Scientist: How does a small helical binder grip a surface crowded with arginine and lysine, where every buried charge needs a partner? That is the problem at this site on a bacterial hemerythrin domain-containing protein.

The target is: MKRERYLRDLSSEHHQALGLAREISTRVAEAVNFPALCDRVRSVFTTELTPHFVFEEQVILPELARLGESELVARTLKEHRQLRELVARLDENSALDEFAQLLKAHVRFEERTLFAVCQERFDAQAIAAIEKRSTQN

Our 84-residue starting minibinder is: GTPLIILVANFRTYVARLEAYIRMLERAIRETRSKVNLKALKAEKAEELIVLAEAKDQLADLEADLAEKIRRYIAGEGPLSDIV

In silico complex, binder last:
């Protein structure tokens, strides 16, 4: 599927998120240096994923809600909350793997389903507003 | 947003890293002695191959967009800011 311009930066951030998830899965399988990995995951989450989630929550999801896509909005918000909760408890043995698996599934849902609906249903005014907010951030 | 030429470069890097990850999964599949681990590794490889195919299709679309923007700029029909 061709990615429209207004979603390309978000999709690029999704690629970085998938890279992190794959790194976690590799390091968990190798049982190597979990404290450093947890610190790295917290750092990436704070500096990269949190701004990404906030942009989606403040800019993308309100327009989908206005268009009646309440199930997609609810799933996105739930998965963002679940990822935030997992990051808060990364010191637990299973939390890193749970985070990596949920992050992969969440990104795939956004790319395959959420962004497809955005591209189908957003009109020119919604796109212009999104692009304006992208340049302000 | 990120300049188109940088987005293309980053996407190429992402695809290359995904191909390397799949090769690592293939090696793990050959080397594992656990039937449970083997089944999980094969399921992960199958899903990552689907993701790779999707990523290659999207990269081709992005490369076509960059090529068109470059052609337009050279022809005096589009701005350099569409590219860099």
């Amino acid at each position: 599927m061709k990615r429209e311009r207004y979603l390309r930066d978000l999709s690029s951030e999704h690629h970085q998120a998938l890279g992190l998830a794959r790194e976690i899965s590799t390091r968990v399988a190798e049982a190597v240096n979990f404290p450093a990995l947890c610190d790295r995951v917290r750092s990436v989450f704070t500096t990269e994923l949190t701004p990404h989630f906030v942009f989606e929550e403040q800019v993308i999801l309100p327009e989908l809600a206005r268009l009646g896509e309440s199930e997609l909005v609810a799933r996105t918000l739930k998965e963002h909350r679940q990822l935030r909760e997992l990051v808060a408890r990364l010191d637990e043995n299973s939390a890193l793997d749970e985070f990596a698996q949920l992050l992969k599934a969440h990104v795939r849902f956004e790319e395959r389903t959420l962004f497809a609906v955005c591209q189908e249903r957003f009109d020119a005014q919604a796109i212009a507003a999104i692009e304006k907010r992208s340049t302000q951030n | 947003g990120t300049p188109l030429i940088i987005l293309v470069a980053n996407f190429r890097t992402y695809v290359a890293r995904l191909e390397a990850y799949i090769r690592m999964l293939e090696r793990a599949i050959r080397e594992t002695r656990s039937k449970v681990n083997l089944k999980a590794l094969k399921a992960e490889k199958a899903e990552e191959l689907i993701v790779l195919a999707e990523a290659k299709d999207q990269l081709a679309d992005l490369e076509a967009d960059l090529a068109e923007k470059i052609r337009r700029y050279i022809a005096g029909e589009g701005p350099l800011s569409d590219i860099v």

Colleague: It begins with two helices, the first laying hydrophobic side chains against the target and the second offering mostly acids. All structures and binding effects here are computed, not measured. Each candidate is compared with the template, the best design so far.

Scientist: F11Q+D61I: keep or toss, binding-wise?

Colleague: Toss; predicted binding worsens sharply. In the template, F11 rests on the target's H15 and D61 against its K2. The candidate has no reliable bound pose, so it is unclear whether losing the ring or the acid matters more.

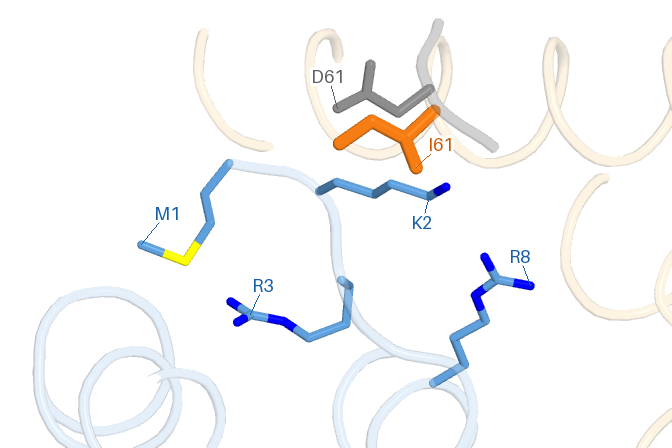
D61I, overlaid on the template's pose near target M1, K2, R3 and R8, with the old side chain gray, the new one orange and target residues blue. Throughout, dashed lines are the polar contacts of just the one model drawn; a bond that most other predictions lack is treated as absent in the text.

Scientist: Is L7E+E54I a stronger or weaker binder than the template?

Colleague: Much weaker, by prediction. Position 7 trades packing on the target's R8 for a negative charge beside its D9, probably a repulsive one. Isoleucine at 54 gives up the salt bridge to target R112, and the binder's T2 loses its hydrogen bonds to target D9.

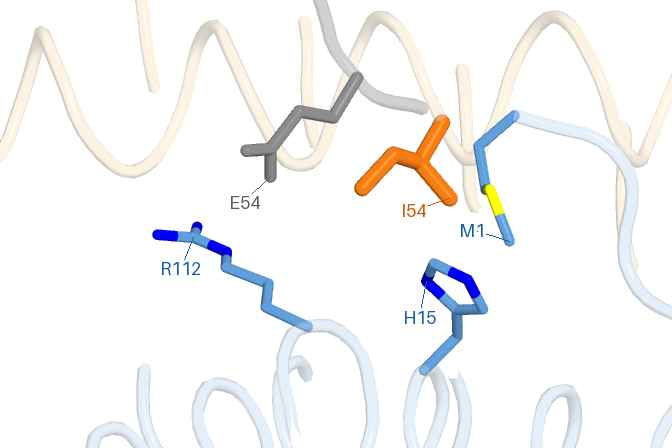
E54I with target M1, H15 and R112.

Scientist: Does L7I+F11S sacrifice binding strength?

Colleague: No, predicted strength is preserved, though with no gain the template stays. Isoleucine packs on the target's R8 as leucine does. Serine loses the contact with target H15, which suggests that a ring at 11 is dispensable here.

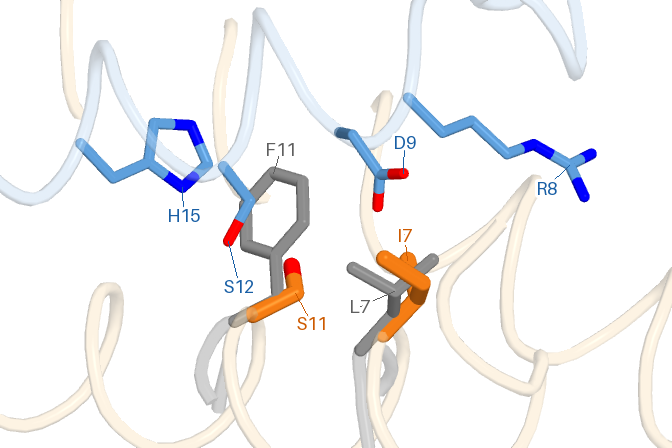
L7I+F11S with target R8, D9, S12 and H15.

Scientist: Should L7Q+E44M go into affinity maturation?

Colleague: No; it seems to undermine modelled binding badly. Glutamine leaves the target's R8 and only grazes its D9, while methionine cannot replace the salt bridge from E44 to target K104. The binder's T2 again loses its hydrogen bonds.

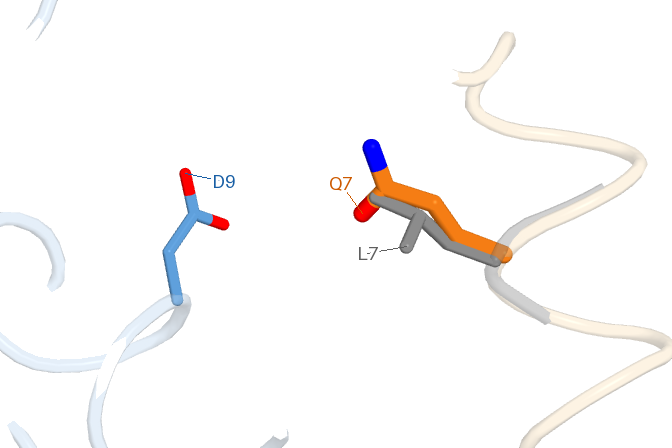
L7Q near target D9, with the old binder overlaid on the new pose.

Scientist: Does E54A+L62R strengthen the binder's hold?

Colleague: No, predicted binding stays roughly level, so we leave it. Alanine drops the salt bridge to target R112. Arginine at 62 retains the packing on target R8, and adds a salt bridge to its D9 and a hydrogen bond to its S12. The pose shifts, and the binder's T2 and L7 lose contacts, so gains and losses may cancel.

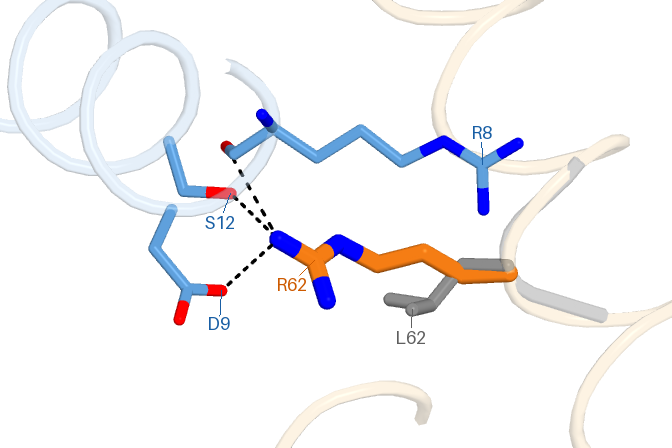
L62R near target R8, D9 and S12, with the old binder overlaid on the new pose.

Scientist: F11Y+D61E: keep or toss?

Colleague: Keep; predicted binding improves, making this the template. Tyrosine still lies on the target's H15, but also packs on its S12 and hydrogen-bonds to that residue's backbone. The longer acid at 61 stays against target K2 and reaches the backbone of R3. The binder's Y14 also switches from target R22 to S12, so the credit is hard to assign.

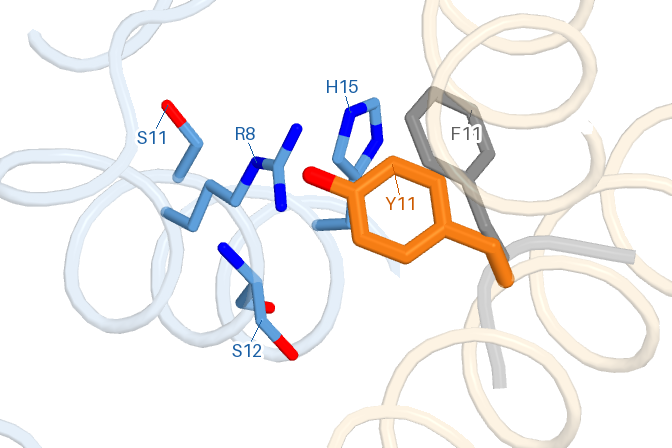
F11Y with target R8, S11, S12 and H15.

Scientist: Is I50V+Q58L stronger or weaker than that template?

Colleague: Weaker, the prediction says. Position 50 only brushes the target's R112 either way. Q58, however, hydrogen-bonds to target H15 and E111, which leucine's hydrocarbon cannot do. That is the likelier cost, along with the binder's Y14 leaving target S12.

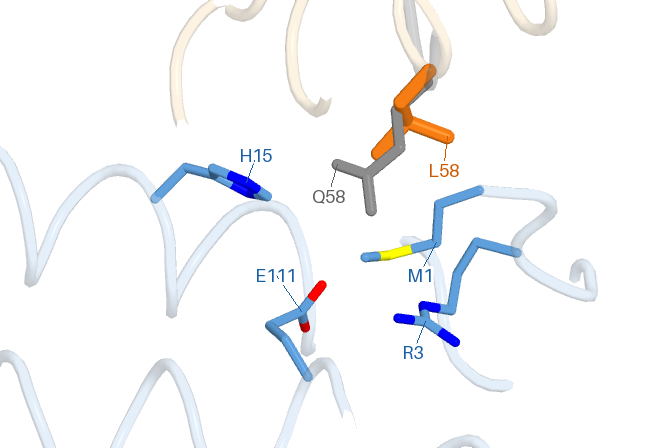
Q58L with target M1, R3, H15 and E111.

Scientist: Does L7Q+E44L sacrifice strength?

Colleague: Yes, a great deal of predicted strength. No convincing pose emerges. As with L7Q+E44M, it removes both the leucine on the target's R8 and the acid paired with its K104, so their effects remain entangled.

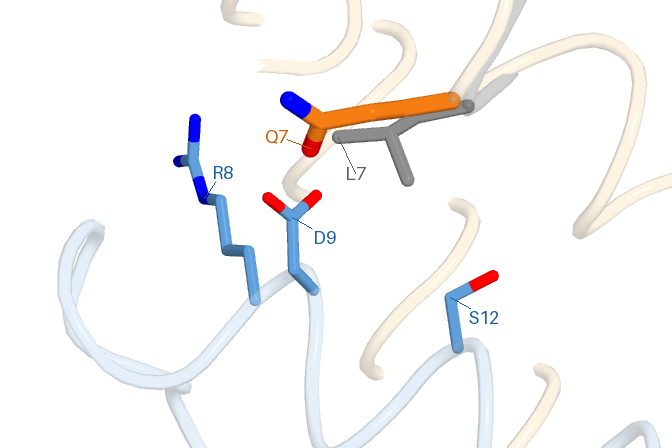
L7Q, overlaid on the template's pose near target R8, D9 and S12.

Scientist: Should V51D+E54D go into affinity maturation?

Colleague: Yes; it seems to boost computed binding and becomes the template. V51 sits among the target's R22, R108 and R112 while hardly touching them, whereas aspartate forms salt bridges with all three. The shortened acid at 54 leaves target R112 and hydrogen-bonds to the backbone of M1. A carboxylate within the arginine cluster plausibly explains the gain, though neither substitution appears alone.

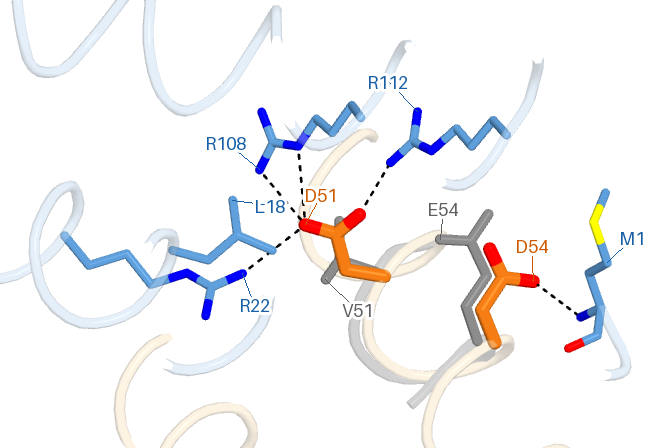
V51D+E54D with target M1, L18, R22, R108 and R112.

Scientist: Does D51R+E61K strengthen the hold?

Colleague: No, predicted binding gets far weaker, with no dependable pose. Both substitutions turn an acid positive, one facing the target's three arginines and the other its K2. Repulsion probably replaces those salt bridges.

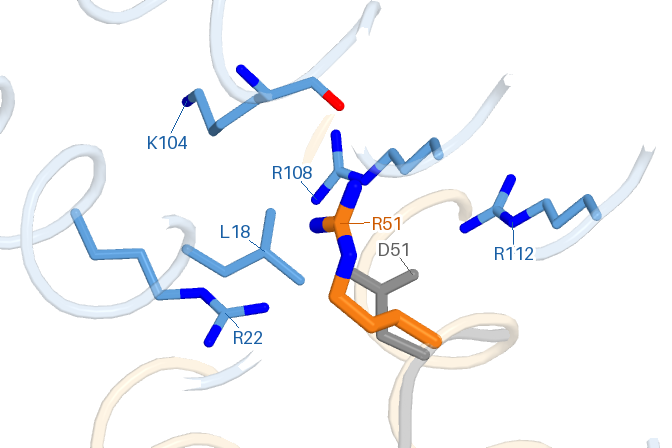
D51R, overlaid on the template's pose near target R22, K104, R108 and R112.

Scientist: Keep or toss E47W+Q58F?

Colleague: Toss; modelled binding falls steeply. Tryptophan still packs on the target's R108 but forfeits the salt bridge and backbone hydrogen bond to its R112. Phenylalanine lies against target R3 and R8, without the hydrogen bond Q58 makes to the M1 backbone in this template. Extra bulk seems a poor exchange for polar partners.

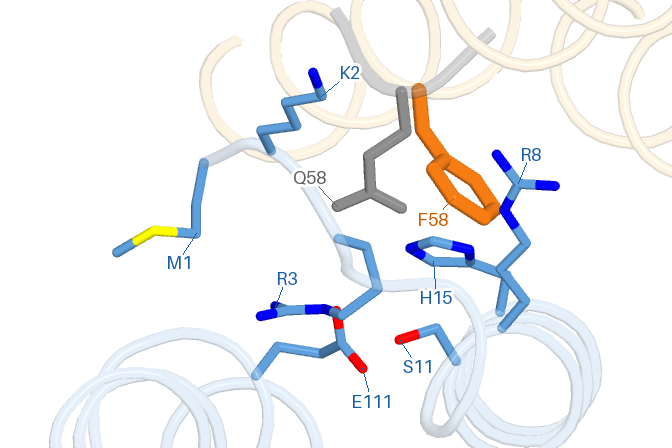
Q58F with nearby target residues, including M1, R3, R8, H15 and E111.

Scientist: Is E44F+E47D stronger or weaker?

Colleague: Weaker in the model. Aspartate at 47 preserves the links to the target's R112 and adds a salt bridge to its R108. Phenylalanine at 44 finds no lasting contact, abandoning salt bridges to target K104 and R108, so I suspect that substitution more.

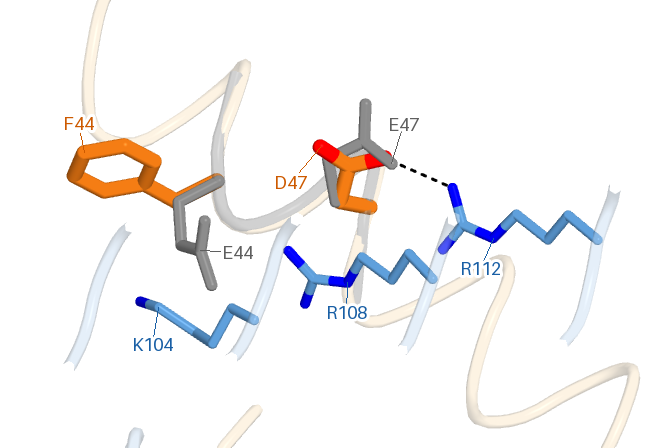
E44F+E47D with target K104, R108 and R112.

Scientist: Does L7M+Y21R sacrifice strength?

Colleague: Yes, heavily, as predicted. Methionine keeps the packing on the target's R8 and extends to its D9 and S12. Arginine at 21 gains a hydrogen bond to target T26, but puts positive charge beside its R22, where tyrosine offers a neutral ring. That repulsion may be the cause; the binder's E48 also loses its salt bridge to target R108.

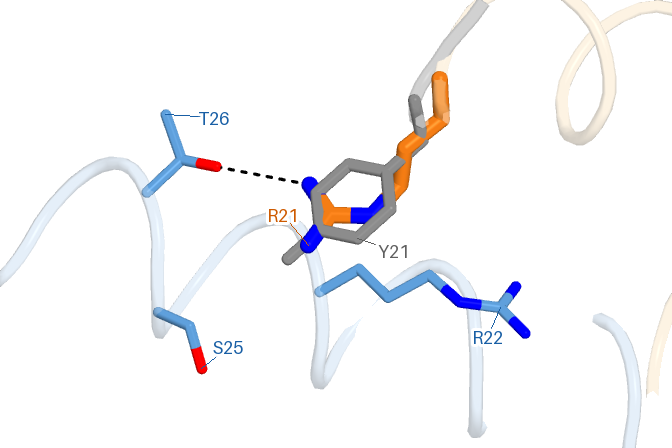
Y21R with target R22, S25 and T26.

Scientist: Should A55L+I74E go into affinity maturation?

Colleague: Yes; binding is expected to improve, and this becomes the template. Alanine at 55 makes no steady contact, while the longer leucine packs on the target's H15. The binder's Y14 also exchanges its hydrogen bond to target R22 for ones to S12 and Q16. Position 74 has no stable contact before or after, so leucine is the likelier contributor.

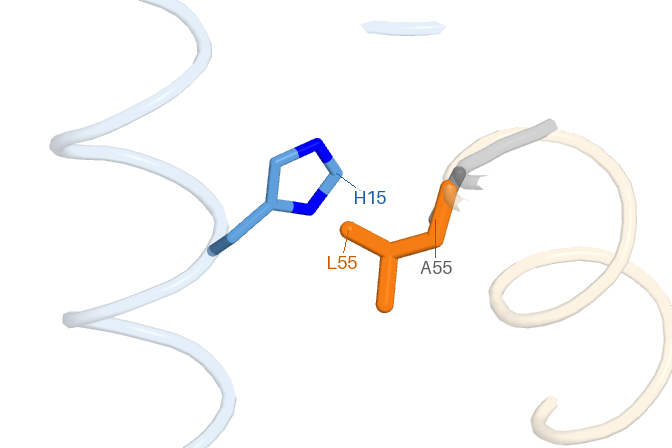
A55L with target H15.

Scientist: Does Y11F+Y14F strengthen the hold?

Colleague: No, computed binding stays about where it is, and the tyrosines remain. Removing both hydroxyls costs hydrogen bonds to the target's S12 and Q16, yet the rings keep their packing across its S12, H15 and Q16. Those bonds apparently add little, perhaps because water serves the same groups about as well.

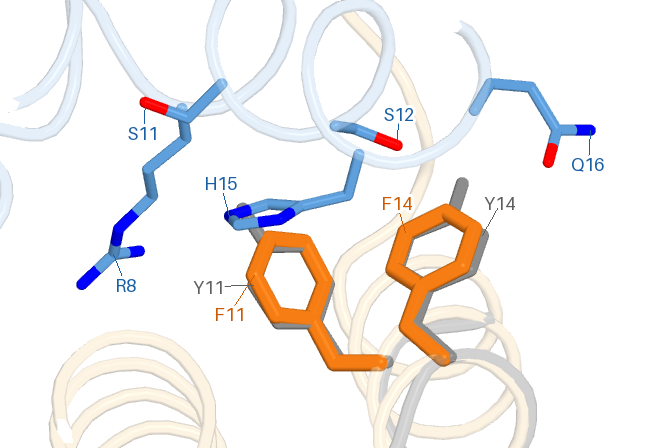
Y11F+Y14F with target R8, S11, S12, H15 and Q16.

Scientist: I6T+N10M: keep or toss?

Colleague: Either; predicted binding is unaffected, so the template stands. Neither original residue holds the target steadily. Threonine doesn't either, and methionine only skims the target's S12 and Q16.

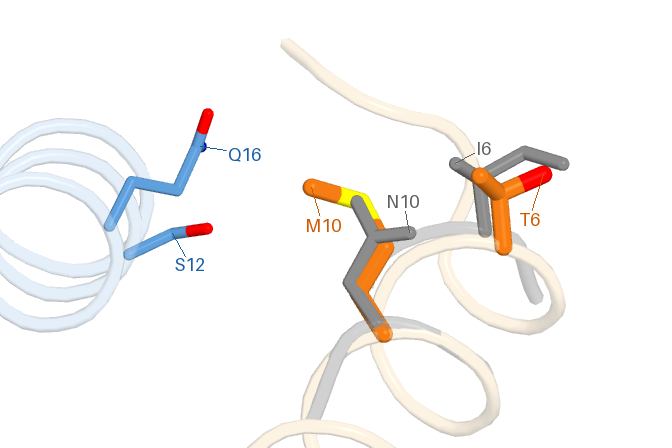
I6T+N10M with target S12 and Q16.

Scientist: Is E48D+D51K stronger or weaker?

Colleague: Far weaker by prediction, and no trustworthy pose remains. Shortening E48 could strain its salt bridges to the target's R22 and R108, while lysine at 51 points positive charge into the arginine cluster. The parallel with D51R makes charge reversal the main suspect.

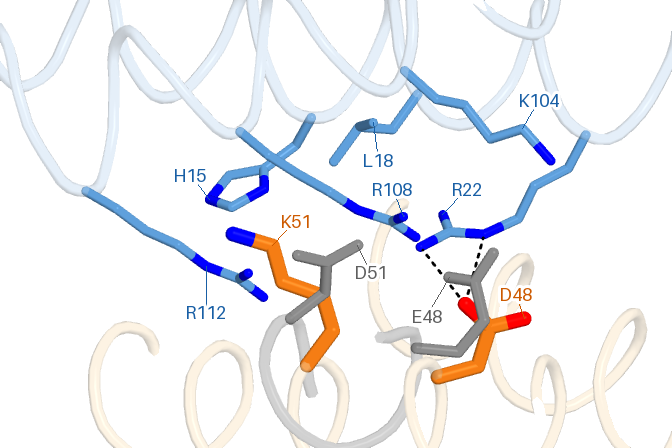
E48D+D51K with nearby target residues, including R22, K104, R108 and R112.

Scientist: Does G1N+I50K sacrifice strength?

Colleague: No, modelled strength is preserved, but nothing is gained to carry forward. Asparagine makes only glancing contacts. Lysine packs on the target's R112 as isoleucine does, despite the like charge. The contacts don't explain that tolerance, though a flexible lysine might turn its tip toward water.

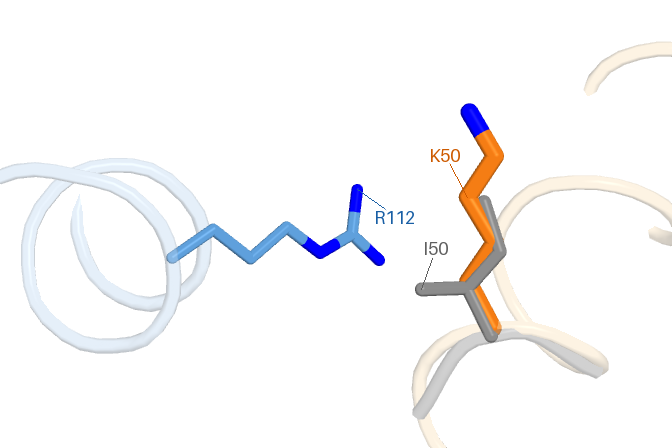
I50K with target R112.

Scientist: Which design is best overall?

Colleague: The one combining F11Y+D61E, V51D+E54D and A55L+I74E. It is predicted to bind far better than the starting design, with a confidently modelled interface.

Its sequence is: GTPLIILVANYRTYVARLEAYIRMLERAIRETRSKVNLKALKAEKAEELIDLADLKDQLAELEADLAEKIRRYEAGEGPLSDIV

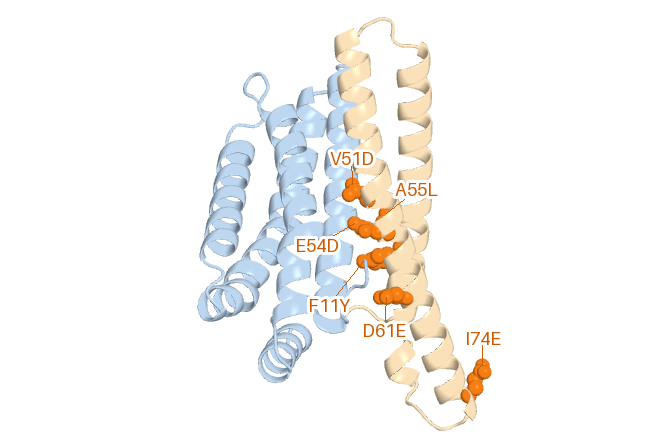
The final complex, with the target pale blue, the binder pale orange and side chains that differ from the start as orange spheres.

Scientist: So what does this target want from a binder?

Colleague: The predictions favor acids on the binder's second helix: 44, 47, 48 and especially 51 facing the target's R22, K104, R108 and R112, then 61 by its K2 and 65 by its R8. They favor glutamine at 58 for hydrogen bonding, and leucine at 55 against target H15. On the first helix, they favor leucine or isoleucine at 7 against target R8, with L18 and Y21 resting on its R22. Rings at 11 and 14 cover target S12 and H15, though their hydroxyls look optional and 11 can accept serine.

Since the substitutions come in pairs, single-position lessons are inferences. Still, the predictions argue against positive charge at 21, 51 or 61, polar residues at 7, and hydrophobic replacements at 44, 47 or 58.